Target, tRNA-specific adenosine deaminase: MPYSLEEQTYFMQEALKEAEKSLQKAEIPIGCVIVKDGEIIGRGHNAREESNQAIMHAEMMAINEANAHEGNWRLLDTTLFVTIEPCVMCSGAIGLARIPHVIYGASNQKFGGVDSLYQILTDERLNHRVQVERGLLAADCANIMQTFFRQGRERKKIAKHLIKEQSDPFD

Starting design, a 68-residue minibinder: QNMSEEEYERIYRELEEGLERIRNGEATDEEVDELFSTALYFYEQVDKDDDAAFDLLADVFDAIEAFR

Backbone model:
Amino acid sequence: MPYSLEEQTYFMQEALKEAEKSLQKAEIPIGCVIVKDGEIIGRGHNAREESNQAIMHAEMMAINEANAHEGNWRLLDTTLFVTIEPCVMCSGAIGLARIPHVIYGASNQKFGGVDSLYQILTDERLNHRVQVERGLLAADCANIMQTFFRQGRERKKIAKHLIKEQSDPFD
Amino acid sequence: QNMSEEEYERIYRELEEGLERIRNGEATDEEVDELFSTALYFYEQVDKDDDAAFDLLADVFDAIEAFR
Repeated sequence: MPYSLEEQTYFMQEALKEAEKSLQKAEIPIGCVIVKDGEIIGRGHNAREESNQAIMHAEMMAINEANAHEGNWRLLDTTLFVTIEPCVMCSGAIGLARIPHVIYGASNQKFGGVDSLYQILTDERLNHRVQVERGLLAADCANIMQTFFRQGRERKKIAKHLIKEQSDPFD
Repeated sequence: QNMSEEEYERIYRELEEGLERIRNGEATDEEVDELFSTALYFYEQVDKDDDAAFDLLADVFDAIEAFR
């Protein structure tokens, strides 16, 4: 691992800032950054609903941006930071992009392709193995989900109030 | 919804039971982690207009945050 714990913490905090972009758009707040030589070269946030694209996960957005930044489909000598354990699809994409290091925050037992459903990044039958670290800022990465649902509850409450106001004949 | 009525009711009950276990101080770290993932799964499968499911999920995530 090329980064100190303090540097890793900073980059995961940057991934959490990306997750806040999803939060502000009323989407599940998952964020990702890809780092090379101490510099963030790709950023992504969950944008599935906004884009109407099933594959627009935080990792996919960050990989696409990093590929464009490097002018290369291979992301050698990079580290991917993501707030929630990558799903099966994104685990495969990380391997295809040749990203050598992944750090994730909170586990995702139902969808996770790294340590939960499968072990895609460490399966010796594949031609690229990834060093995986887990649990970095896991509580913060999980707790942003609580904010999403709290805000969503308030939006539903406001929406019900506005519908009631619309039936007022003096509006 | 992307799930059967039977699956919906099973997961809804699982979430309610997990929430109760956290509130009663009975949940383990492993149970809380599993509940977190089950809650996200449930959200992905239910209708966005299912207010009862959403309220339960909000309560679950509040309890998970308070646990930690």

The site combines a target helix, carrying hydrophobic M145 and F149 and basic R150, R153, K156 and K160, with a loop running from A106 to F111. Target I28, R48 and I84 also contribute, and the binder meets this surface with its second and third helices. Every structure and effect on binding here comes from a prediction model, so each is a plausible guess rather than a measurement.

Round 1 makes F36→R, D51→Q and D62→T in the starting design, the first parent. Binder F36 lies among target I84, A106, A142 and M145; D51 pairs with target K156 and K160, and D62 with target Q146 and R150. The variant scores far below the parent and has no reliable pose. A charge in a hydrophobic pocket and the removal of salt bridges are both plausible causes.

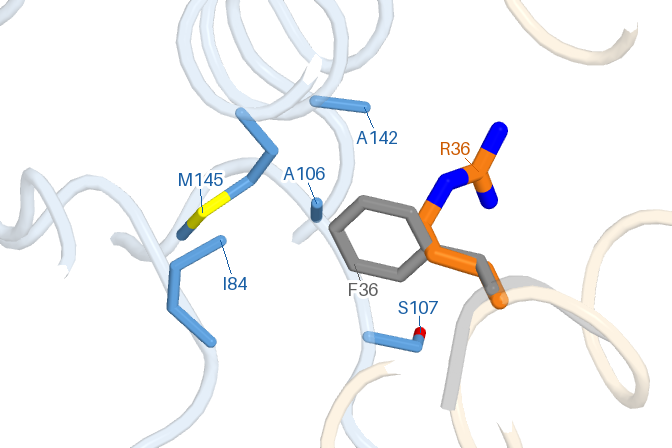
F36→R is overlaid on the parent's pose, old side chain gray and new orange, with target I84, A106, A142 and M145 in blue. Here and below, any dashes link polar atoms that lie close in one sampled model; a bond that most other predictions lack is treated as absent in the text.

Round 2 tries E34→R, D51→P and E65→D. Binder E34 grazes target Q109, D51 pairs with the target lysines, and E65 rests against target N143 and Q146. Predicted binding is much weaker, and the model cannot place the binder with confidence. Proline removes an acid and may disturb helix 3, though its effect is not isolated.

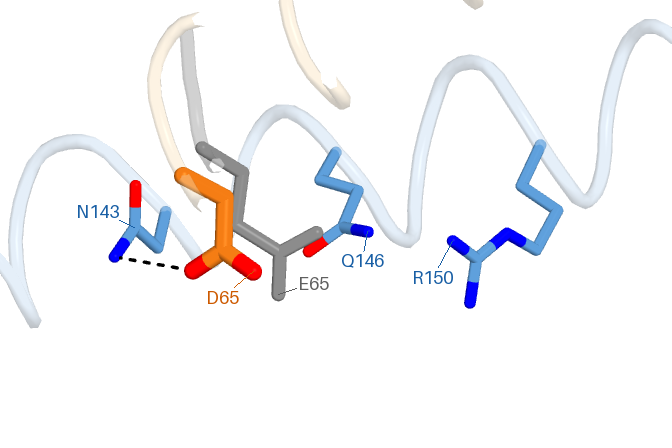
E65→D is shown with target N143, Q146 and R150.

Round 3 makes K48→H in a binder loop, where the backbone hydrogen-bonds to target K156. The variant scores level with the parent and is not kept. Histidine makes the same bond, which presumably depends little on the side chain.

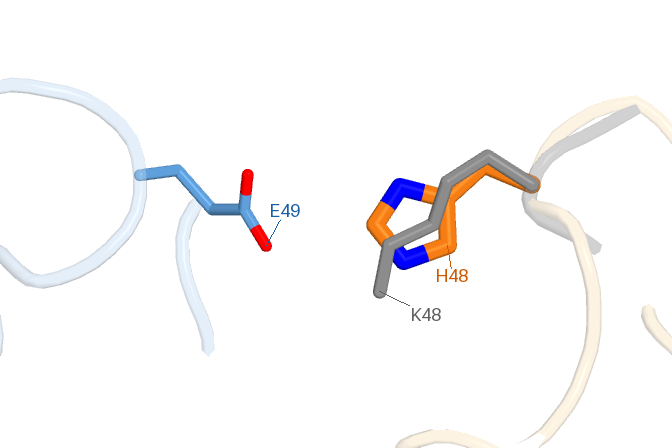
K48→H is shown beside target E49.

Round 4 changes the binder's C-terminal residue, R68→Q; the arginine only brushes target A142. The modelled interface improves, and this becomes the parent. Q68 settles against target A139, suggesting that a shorter, neutral side chain fits this end of the target helix better.

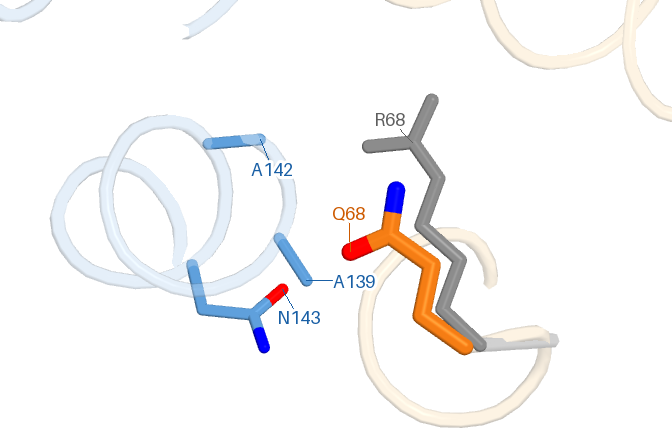
R68→Q is shown with target A139, A142 and N143.

Round 5 combines F36→S, S37→A and F54→Y. Binder F36 fills its pocket, S37 hydrogen-bonds to the backbone of target Q109 and K110, and F54 lies along target F149, G152, R153 and K156. The modelled interface deteriorates sharply, leaving no trustworthy pose. Serine would underfill the pocket, alanine lacks the bonding hydroxyl, and tyrosine adds one, so any of them may contribute.

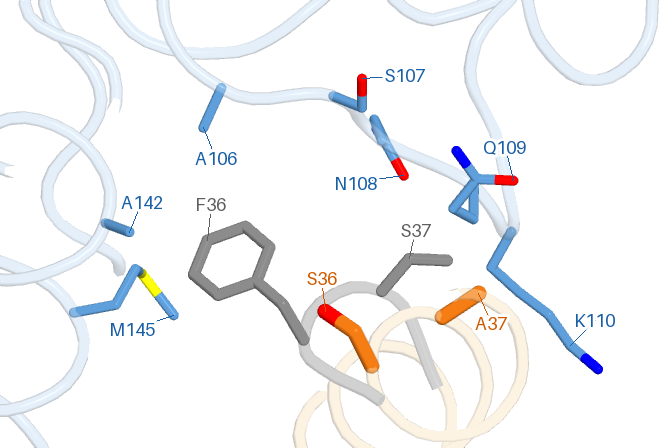
S37→A and F36→S are shown with target A106 to K110, A142 and M145.

Round 6 tests E65→V, where the binder touches target N143 and Q146. Predicted binding is essentially unchanged, and the parent stays. Valine keeps both neighbours, so the charge seems dispensable. Elsewhere, binder E34 loses target Q109 and binder F54 loses target R153.

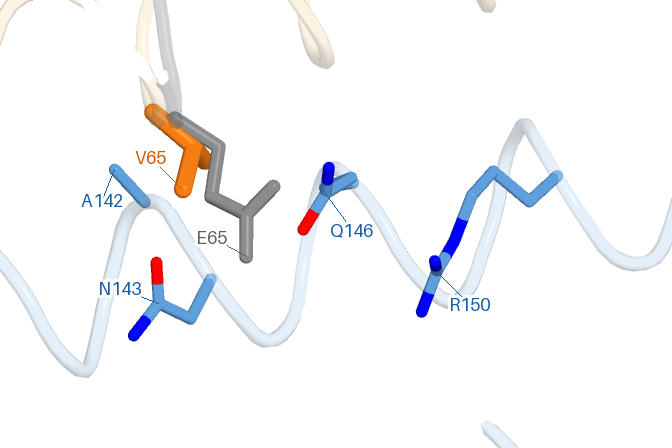
E65→V is shown with target A142, N143, Q146 and R150.

Round 7 pairs T38→D with D55→Y. Binder T38 touches target K110, while D55 makes a salt bridge and a backbone hydrogen bond with target R153. The pair scores below the parent. D38 gains a salt bridge to target K110, but Y55 merely leans on R153, and binder S37 loses its hydrogen bonds to the target loop. The new charge pair apparently does not cover those losses.

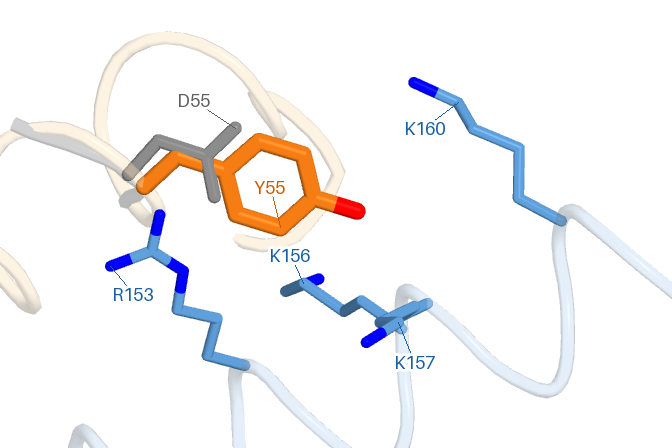
D55→Y is shown with target R153, K156, K157 and K160.

Round 8 makes E44→I, replacing a helix 2 glutamate that pairs with target R48 and touches target F111. Predicted binding is weaker. Isoleucine keeps the F111 contact but not the salt bridge. Either that loss or the fit of a branched, nonpolar side chain could be responsible.

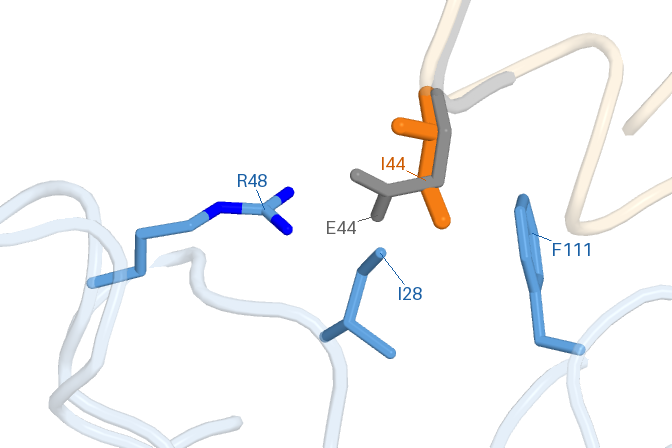
E44→I is shown with target I28, R48 and F111.

Round 9 introduces S37→V and L40→V. Binder S37 bonds to the target loop's backbone, and L40 contacts target M145. The result falls far below the parent, with no dependable pose. Valine cannot supply serine's hydroxyl and has less reach than leucine, and either shortfall could matter.

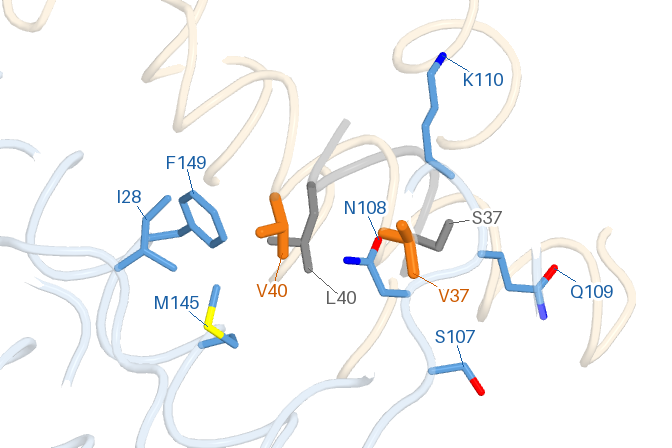
S37→V and L40→V are shown with target I28, S107 to K110, M145 and F149.

Round 10 makes E5→Q, E34→R and E65→V. Binder E5, in helix 1, has no lasting target contact; E34 touches target Q109, and E65 target N143 and Q146. The variant scores about even with the parent, which stays. R34 and V65 keep those neighbours, V65 adds target A142, and binder A58 reaches target R153. Binder S37 loses its bond to target K110 and F54 its contact with R153, so gains and losses may cancel.

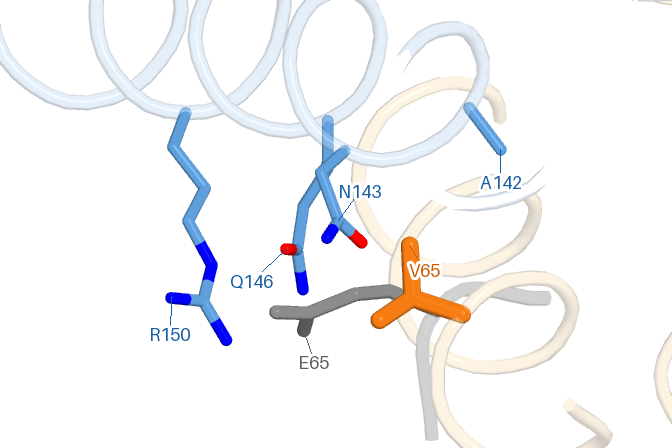
E65→V is drawn among target A142, N143, Q146 and R150.

Round 11 changes helix 2 with F36→M, Y43→F and Q45→M. Binder F36 occupies the pocket, Y43 sits against target I28, F148 and F149, and Q45 skims target F111. Predicted binding is far weaker, and the pose is uncertain. The pocket may need an aromatic ring, or the tyrosine hydroxyl may matter, but the changes cannot be separated.

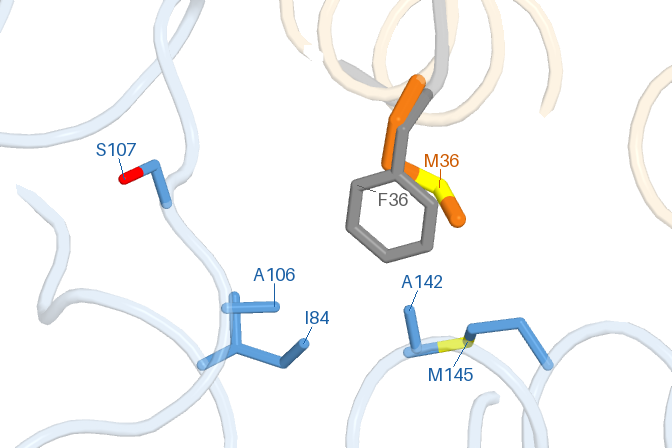
F36→M is overlaid on the parent's pose with target I84, A106, A142 and M145.

Round 12 changes helix 3 with L57→I, A63→G and E65→V. Binder L57 contacts target F149, A63 has no regular target partner, and E65 meets target N143 and Q146. This variant scores above the parent and replaces it. The new residues keep the same contacts, while binder E44 gains target I28. The contacts do little to explain the improvement, and V65 alone makes no difference in round 6.

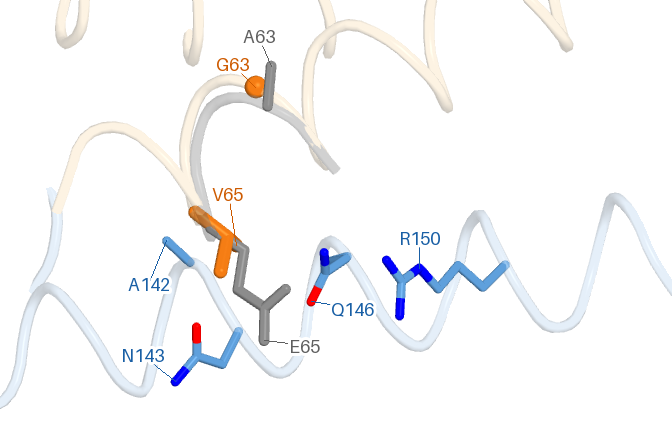
E65→V and A63→G are shown with target A142, N143, Q146 and R150.

Round 13 tries E30→D, D55→L and I64→T. Binder E30 and I64 lightly touch target Q109 and A142, respectively, and D55 pairs with target R153. The modelled interface deteriorates greatly. D30 still grazes Q109, T64 leaves the target, and L55 touches R153 without the polar bonds. Binder D62 picks up a salt bridge to R153, but F36 loses target I84 and A106, and binder F61 loses target Q146. As in round 7, removing D55 is a suspect, though never alone.

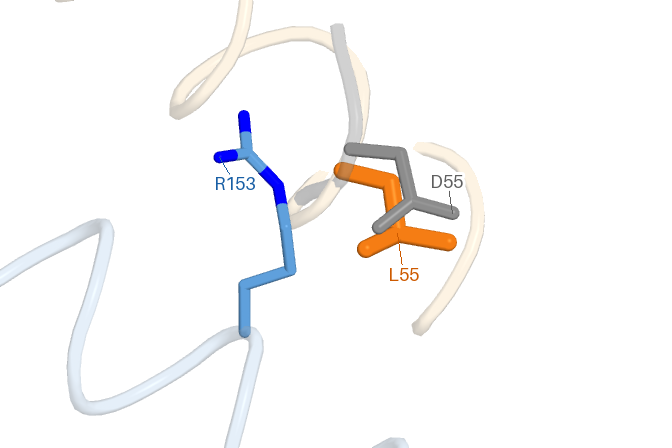
D55→L is shown beside target R153.

Round 14 makes I57→L, V65→E and Q68→R. Binder I57 touches target F149, V65 target N143 and Q146, and Q68 target A139. The variant scores far below the parent. L57 and E65 keep those neighbours, but R68 trades A139 for a faint touch on target A142, and binder E44 loses target I28. Only G63 now differs from the start, so it appears unable to sustain the earlier gains by itself.

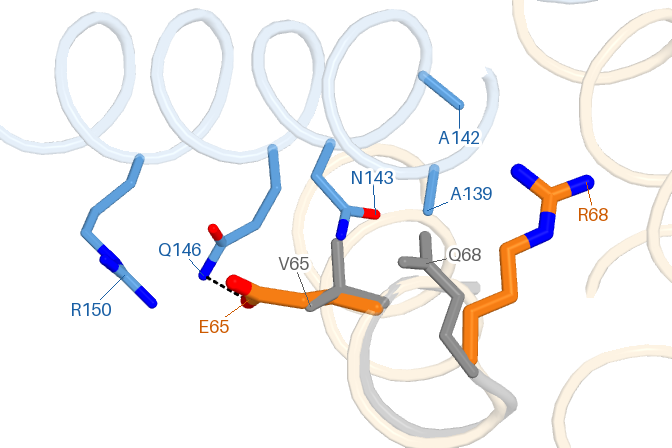
V65→E and Q68→R are shown with target A139, A142, N143 and Q146.

Round 15 combines I11→T and E34→R. Binder I11, in helix 1, makes no consistent target contact, and E34 lies against target Q109. Predicted binding is stronger, and both changes pass into the parent. R34 still touches Q109 and T11 stays off the target, while binder S37 gains a hydrogen bond to the backbone of target S107 and loses contact with target K110. A small adjustment against the loop may be the reason, but neither change can take sole credit.

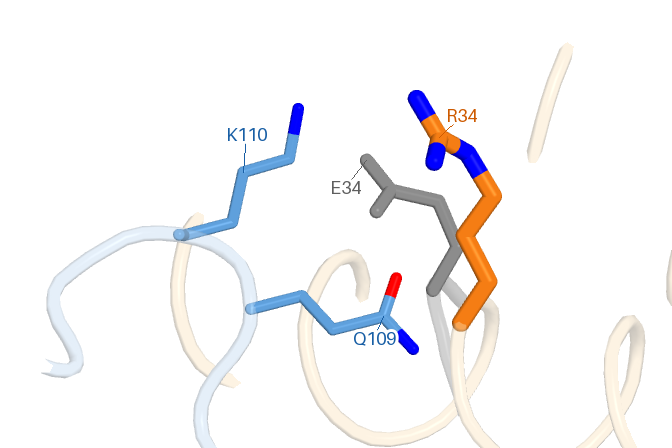
E34→R is shown with target Q109 and K110.

Round 16 tests F61→T, replacing a helix 3 ring that spans target M145, Q146 and F149. The modelled interface deteriorates markedly. T61 keeps Q146 and F149 but misses M145; binder L40 also loses M145, F54 loses F149, and S37 loses its bond to target S107. New contacts from binder S37 to target K110 and binder V65 to target N143 do not compensate. The large ring probably supports the packing around it.

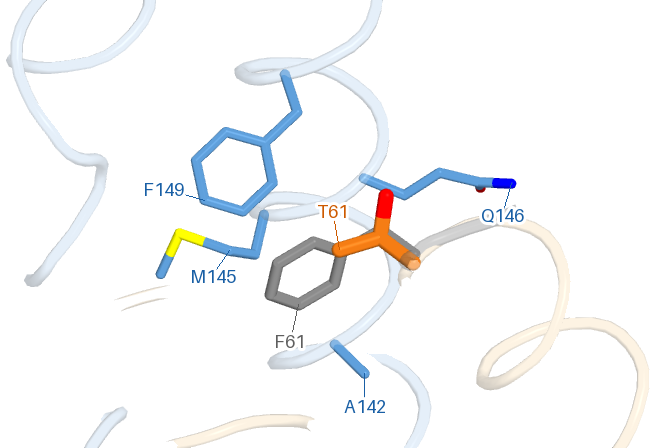
F61→T is shown with target A142, M145, Q146 and F149.

Round 17 makes E44→K, where the binder's glutamate touches target I28 and pairs with target R48. Predicted binding holds about steady, and the parent is retained. Lysine keeps I28 and gives up the salt bridge, which therefore seems inessential. Together with round 8, this suggests that a long, flexible, polar side chain suits the position better than isoleucine, although the parents differ.

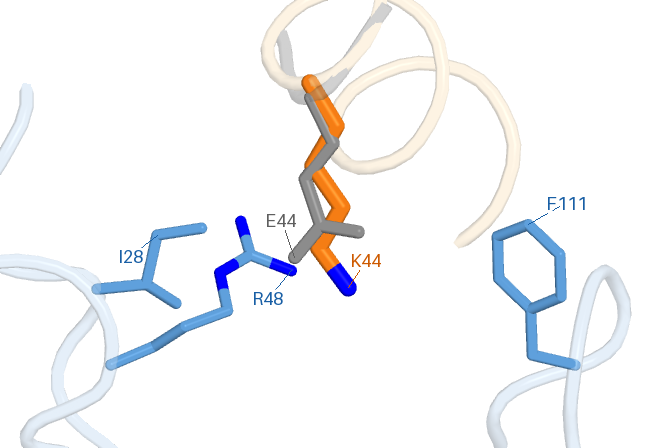
E44→K is shown with target I28, R48 and F111.

The best design comes from round 15 and carries I11→T, E34→R, L57→I, A63→G, E65→V and R68→Q. It scores far above the start, with a confidently modelled interface.

Final design: QNMSEEEYERTYRELEEGLERIRNGEATDEEVDRLFSTALYFYEQVDKDDDAAFDLIADVFDGIVAFQ

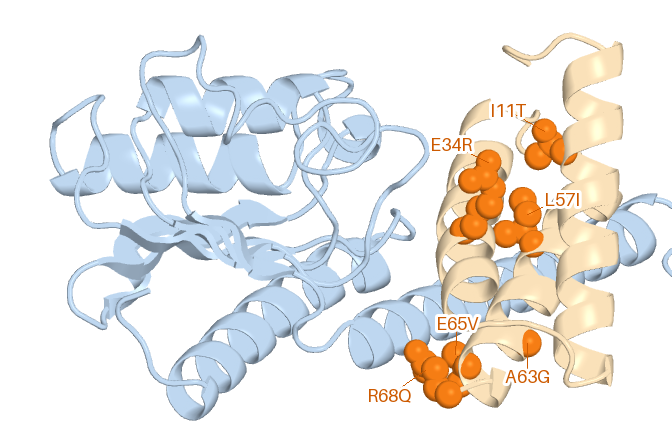
The final complex is shown with the target pale blue, the binder pale orange and the side chains that differ from the start as orange spheres.

Against this target, the predictions favor a large hydrophobic centre on the binder: F61 over target M145 and F149, F36 in the pocket by target I84 and A106, and L40, Y43, F54 and I57 around them. The case for F61 rests on a single change, while the others are changed only in combination. The predictions also favor a small hydroxyl at binder position 37 to bond with the target loop's backbone, and acids at 51, 55 and 62 facing the target's basic helix, again on evidence from combined changes. At the binder's edges, glutamine is preferred to arginine at 68, position 44 accepts glutamate or lysine, 48 lysine or histidine, and 65 glutamate or valine. They argue against shrinking or charging the central aromatics, replacing S37, stripping those acids from helix 3, or putting isoleucine at 44.